Interface substitutions in a minibinder designed against PqqD

The starting design was a 76-residue minibinder of four helices and a short strand, which lay against the strands and adjoining loops of PqqD, the pyrroloquinoline quinone biosynthesis peptide chaperone from Beijerinckiaceae. All structures and outcomes described here are computed predictions, plausible but unverified by experiment.

Target sequence: MTEDDFTGEARPYLLRGVRLKHDQVRKCWVLLAPERFLRLNGISVDILQRCDGAAPLARIVDELTQKYQADRAVVERDVRALLAGLYDKRMLGL

Starting binder sequence: GDEEAIEKFFEAYDKDNEVTARELYNIVKEAKEKGQSASYFLSYVIANDPEFFRLKKEFFEKEGLDFDELLKLIKQ

Predicted starting complex, target first:
Amino acid sequence: MTEDDFTGEARPYLLRGVRLKHDQVRKCWVLLAPERFLRLNGISVDILQRCDGAAPLARIVDELTQKYQADRAVVERDVRALLAGLYDKRMLGL
Amino acid sequence: GDEEAIEKFFEAYDKDNEVTARELYNIVKEAKEKGQSASYFLSYVIANDPEFFRLKKEFFEKEGLDFDELLKLIKQ
Repeated sequence: MTEDDFTGEARPYLLRGVRLKHDQVRKCWVLLAPERFLRLNGISVDILQRCDGAAPLARIVDELTQKYQADRAVVERDVRALLAGLYDKRMLGL
Repeated sequence: GDEEAIEKFFEAYDKDNEVTARELYNIVKEAKEKGQSASYFLSYVIANDPEFFRLKKEFFEKEGLDFDELLKLIKQ
């Protein structure tokens, strides 16, 4: 997976069979997939909730940069790293 | 009940931030061998989504794991 696949105009989405779940007992978020289950931190949840196939990557980064009042370059790096990892695990599409 | 199985599940998360389908299968089997509950995990394998259920079953069977047995154990 290369960064060339993650243009700012890409509109990421969770693949079929992949779902966000809030675990009421452990008070955490999990990404459910056929092969595995991933525990998510707060920013990862925020990112993936915006991965609806409609929001461009650039907008996702802009919104999270504003929400966390953070350096845009850092936010973009972290967003791209999460999405690339999930893409490689066949959990996310572009 | 199912507290030990839940702890094992989240201990595996702490190691790699993920749990595989095989790890879940082993955790459930071990809990039921000890006479413990595993009903907590029902929501992890049934997401009220026919596509999720179908893909999970196909993956388990591809890995040589009996998905129907897993469901029976979880529902006990």

Binder residues N17, V19 and A21 formed backbone hydrogen bonds with target R39, F37 and E35, respectively, while binder F9, Y13, V19, L24 and Y44 gathered around the ring of target F37. The binder's third helix reached target K21 and D23, and its fourth covered the loops bearing target R16 and P34. Each variant was made from, and compared with, the best design up to that point, called the baseline.

The first variant carried Y13L in helix 1, where the tyrosine had rested against target F37, L38 and R39. As a result of this substitution, predicted affinity rose greatly, and the variant became the baseline. Leucine kept the contacts with target L38 and R39 but not F37. A smaller hydrophobic side chain probably fitted more easily against this strand.

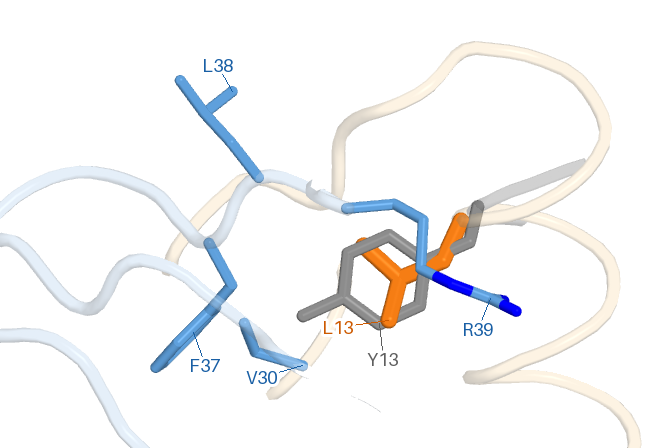
Y13L beside target F37, L38 and R39, with the old side chain gray, the new one orange and target residues blue. Each close-up shows one of several predicted models, with close polar atoms joined by dashes; the description keeps to bonds found in a majority of the models.

L13I altered the same position and was paired with F59T in helix 4, whose phenylalanine lay against target P34 and E35. With both in place, the binder was predicted to underperform the baseline. Both residues kept their partners and isoleucine added target F37, but binder E63 came close to the like-charged target E35. That repulsion, the lost ring or the poor helix propensity of β-branched residues could each have contributed.

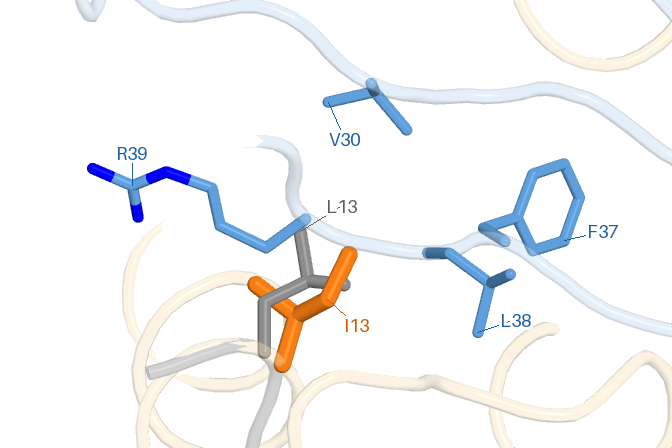
L13I beside target V30, F37, L38 and R39.

In helix 2, L24F replaced a leucine that touched target F37. Adding it was expected to make binding tighter, and it was carried forward. The phenylalanine still met target F37, and binder L13 now reached that residue too, suggesting that the larger ring completed a snugger hydrophobic pocket.

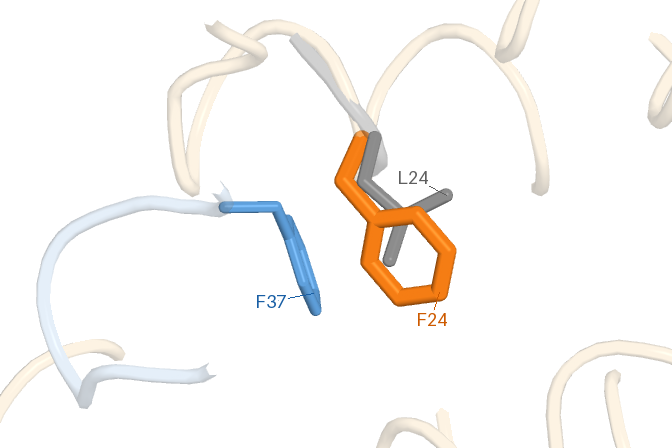
L24F beside target F37.

I6L changed a helix 1 isoleucine that only grazed target R26. The computed estimate was that binding stayed about the same, so I6 was retained. Leucine made equally marginal contact, which probably left little to distinguish the two isomers.

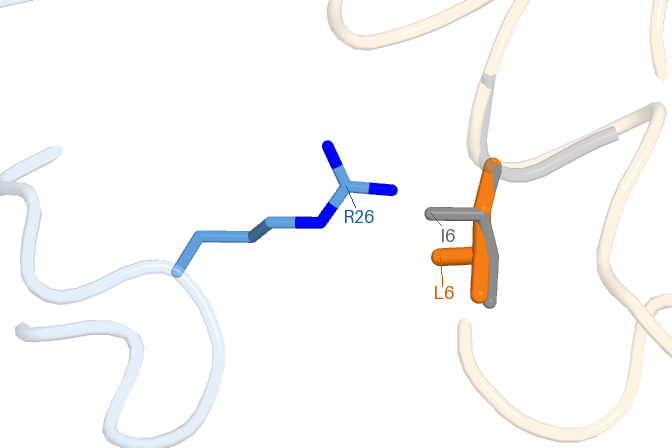
I6L beside target R26.

V19M fell in the binder's strand, where valine met target F37 through both backbone and side chain. For predicted binding, the substitution was detrimental. Methionine preserved both interactions, so the contacts did not explain the loss. Valine's compact shape and preference for strands may have suited the site better than a long, flexible chain.

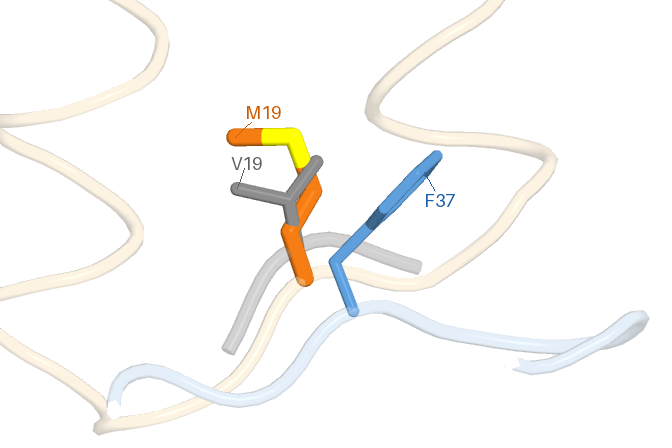
V19M beside target F37.

D49T and E51S replaced two acidic residues, in a loop and in helix 4, that formed salt bridges with target R19 and R16, respectively. With this pair included, the binder was predicted to fall far below the baseline. It could not be placed reliably on the target, leaving its new contacts unknown. Charge pairing with the arginines was probably important, although the two bridges were not tested separately.

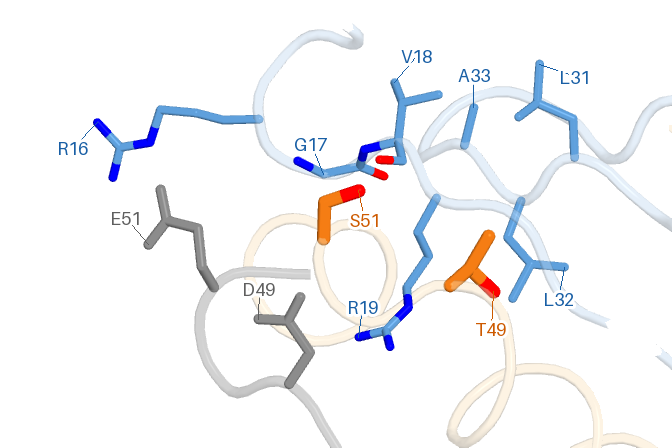
D49T and E51S laid onto the baseline pose, near target R16, G17, R19 and L32.

N17W was combined with K56M. The loop asparagine had paired with the backbone of target R39, while the helix 4 lysine bonded to the backbone of target A33 and leaned on P34. As a result of the two changes, much predicted affinity was lost. The binder shifted, with W17 against target F37, L38 and R39 and M56 against F37, while binder F9 and L13 lost hold of that ring. Either the bulky indole or the missing lysine hydrogen bond might have prompted the move.

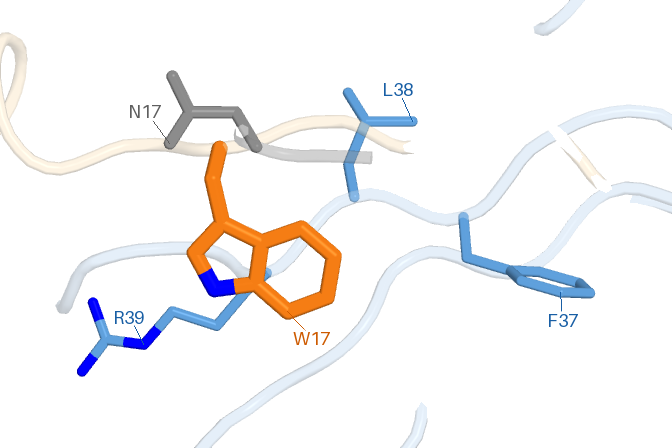
N17W beside target F37, L38 and R39.

Y40W replaced a helix 3 tyrosine that hydrogen-bonded to target D23 and touched V25. With tryptophan in place, the modelled binder underperformed the baseline. The indole lay against both target residues but made no hydrogen bond, suggesting that added surface did not compensate for a hydroxyl suited to the carboxylate.

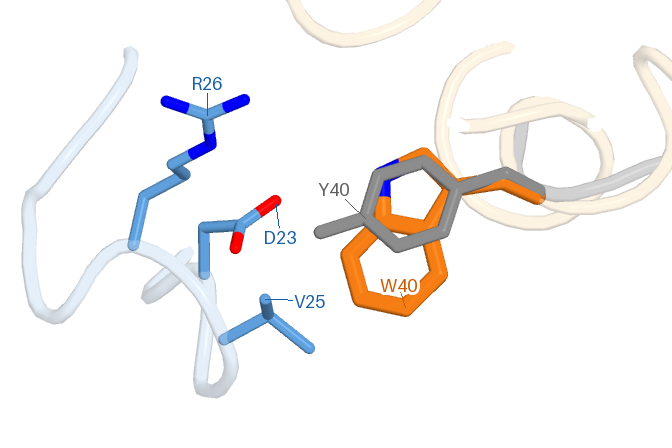
Y40W beside target D23, V25 and R26.

F9E put glutamate in place of a helix 1 phenylalanine that contacted target F37. This was expected to make binding far weaker. The glutamate found no stable partner, the pose moved, and binder F10 and L13 lost contacts as well. A charged group was presumably a poor substitute for one wall of the hydrophobic pocket.

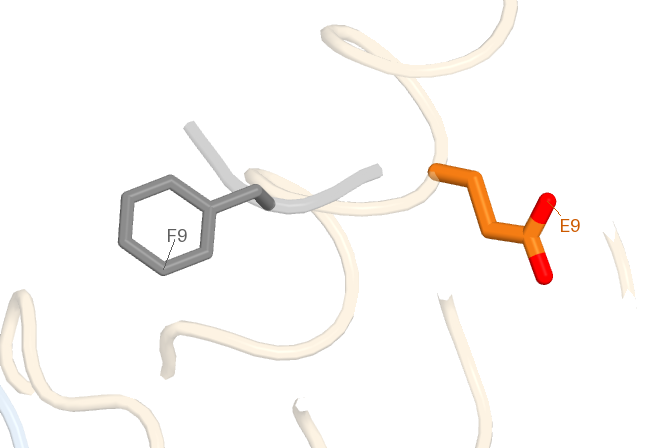
F9E with the baseline binder laid onto the variant's pose, and no target residue near enough to be drawn.

In helix 4, F60W enlarged a residue that only brushed target P34. The prediction was that it left binding essentially unchanged, and it was not kept. Tryptophan added a hydrogen bond to the backbone of target P34, but at the rim of the interface such a bond may merely replace one to water.

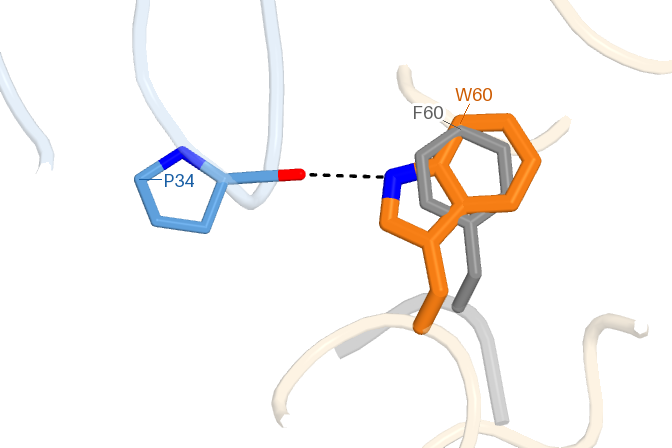
F60W beside target P34.

A47Y changed a loop alanine lying against target R19. For modelled binding it was neutral, and alanine remained. Tyrosine touched the same arginine and gained no other partner, so most of its extra bulk probably went unused.

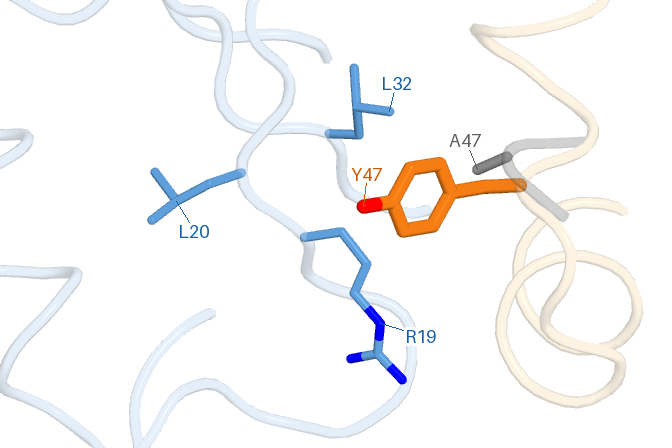
A47Y beside target R19, L20 and L32.

A21N and F52Y were introduced together. The alanine had touched target E35 and paired with its backbone, and the helix 4 phenylalanine had contacted target G17, R19 and L32. With both included, the binder was predicted to outbind the baseline, and both were carried forward. N21 hydrogen-bonded to the backbone of target P34 and E35, Y52 exchanged target R19 for A33, and binder L55 reached target P34. Either the new bonds or a closer seating of helix 4 could have accounted for the gain.

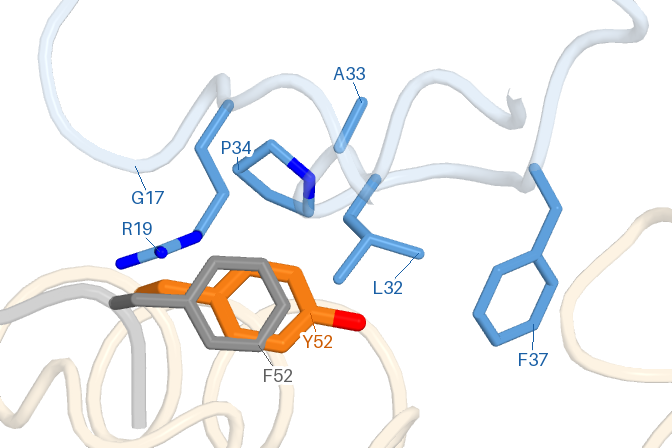
F52Y beside target G17, R19, L32, A33 and P34.

F10Y added a hydroxyl to a helix 1 ring that lay along target R26. As a result, predicted affinity was neither gained nor lost, and F10 stayed. Tyrosine hydrogen-bonded to target D23 and reached C28 and V30, but binder Y44 lost contact with target V30 and L32. The changes may have cancelled out.

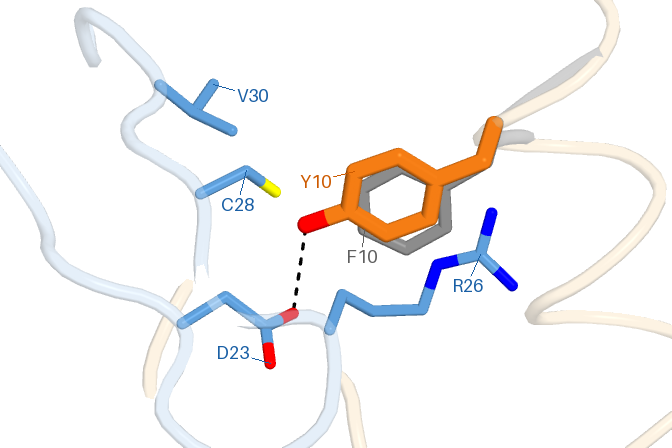
F10Y beside target D23, R26, C28 and V30.

I6W and F59D replaced an isoleucine now resting on target R26 and the phenylalanine covering target P34 and E35. With these in place, the binder fell short of the baseline in predicted affinity. Tryptophan added target V25, while aspartate kept both neighbours but brought negative charge close to target E35. As in the F59T variant, repulsion and loss of the ring were plausible causes, though neither variant isolated position 59.

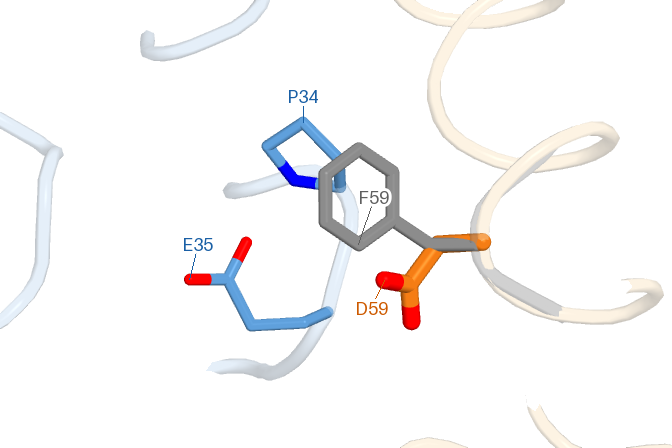
F59D beside target P34 and E35.

D14E lengthened the helix 1 residue that formed a salt bridge with target R39. Adding it was expected to make binding no different, and it was not adopted. Glutamate preserved the bridge and also lay against the arginine, suggesting that charge mattered more here than reach.

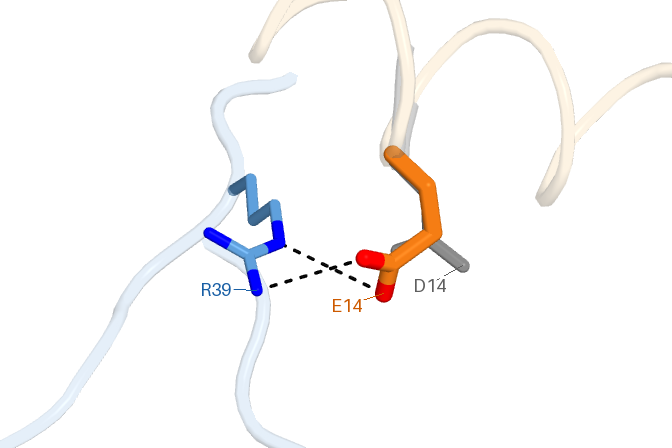
D14E beside target R39.

N17F changed only the loop asparagine paired with the backbone of target R39. The computed estimate was that it weakened binding. The backbone bond survived, but the pose shifted: binder D16 met target L40, N41 and S44, while binder F9 and L13 left target F37. Since the N17W variant had also moved, an aromatic residue here seemed to draw helix 1 out of position.

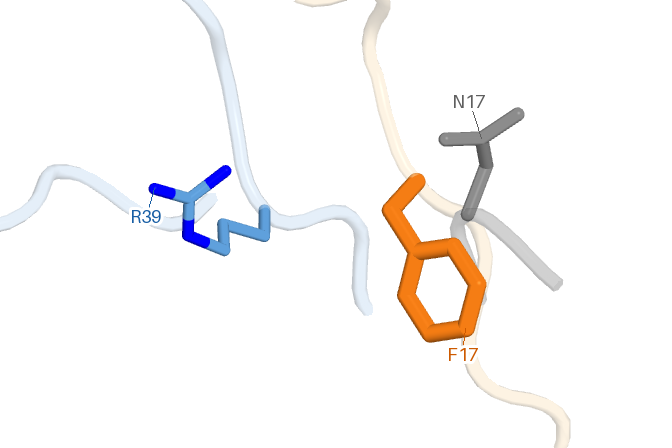
N17F beside target R39.

N21A restored alanine where asparagine had bonded to the backbone of target P34 and E35. For predicted binding the reversion was neutral, and N21 remained in the baseline. Alanine still paired with target E35 through its main chain. Because Y52 was present throughout this comparison, the earlier joint gain most likely came from F52Y.

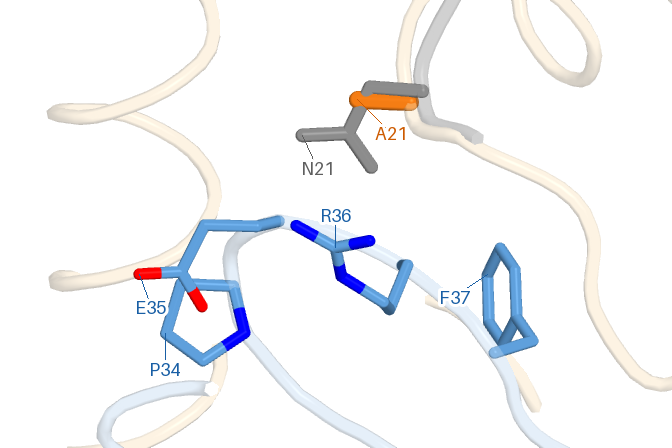
N21A beside target P34, E35, R36 and F37.

N21F replaced the same asparagine and came with K56I, at the lysine that bonded to the backbone of target A33 and touched P34 and F37. With both included, the binder was predicted to underperform the baseline by a wide margin. F21 paired with the backbone of target E35 and reached F37, whereas I56 lost the hydrogen bond and scarcely met target P34. Loss of the lysine, shared with the K56M variant, was a plausible cause, but crowding by F21 could not be excluded.

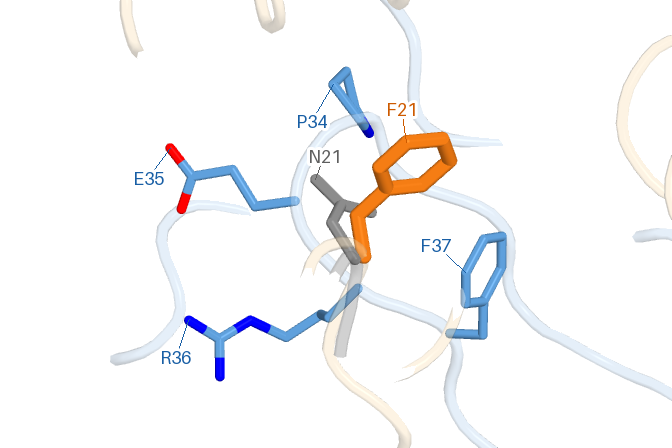
N21F beside target P34, E35, R36 and F37.

E18Q neutralized a strand glutamate that formed a salt bridge with target R36. Predicted affinity was about the same as a result, and E18 was retained. Glutamine hydrogen-bonded to the same arginine, so a polar partner appeared to be sufficient.

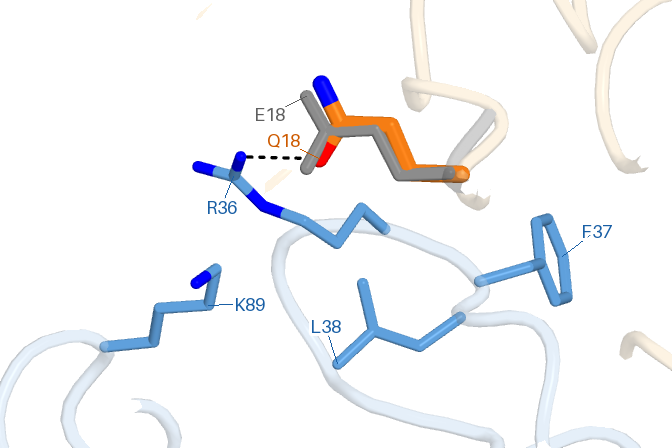
E18Q beside target R36, F37, L38 and K89.

The best design overall carried Y13L, A21N, L24F and F52Y. Its predicted binding was far better than that of the starting design, and its interface was modelled with confidence.

Final binder sequence: GDEEAIEKFFEALDKDNEVTNREFYNIVKEAKEKGQSASYFLSYVIANDPEYFRLKKEFFEKEGLDFDELLKLIKQ

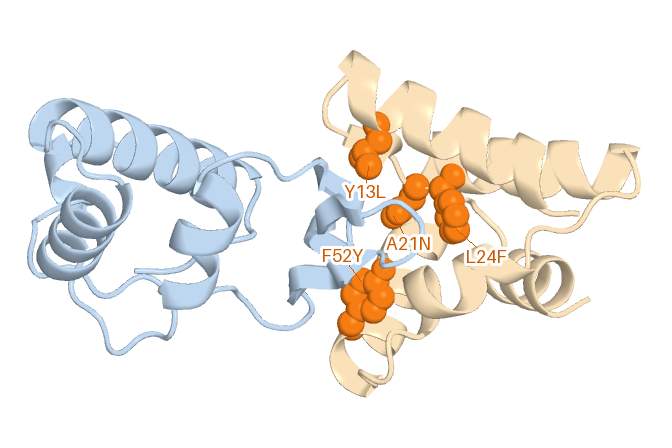
The final complex, with the target pale blue, the binder pale orange and the side chains that differ from the start as orange spheres.

Taken together, the predictions favored a binder that paired its backbone with the target from E35 to R39 and enclosed target F37 in a fitted hydrophobic pocket. That pocket drew on binder F9, L13, V19, F24 and Y44. Size had to suit each site: leucine was preferred to tyrosine at 13, phenylalanine to leucine at 24, and valine to methionine at 19. Around the pocket, the predictions favored tyrosine at 40 for its hydrogen bond to target D23, and tyrosine at 52 against target G17, L32 and A33. Paired substitutions suggested, less directly, keeping acidic residues at 49 and 51 opposite target R19 and R16, lysine at 56 against the backbone of target A33, and phenylalanine at 59 over target P34.

Other binder positions were more tolerant, accepting either acid at 14, glutamate or glutamine at 18, and alanine or asparagine at 21, while added hydrogen bonds at 10 and 60 or bulk at 47 brought no predicted benefit. The predictions argued against an acidic residue in the pocket at position 9, an aromatic residue at position 17 and, more tentatively, negative charge near target E35.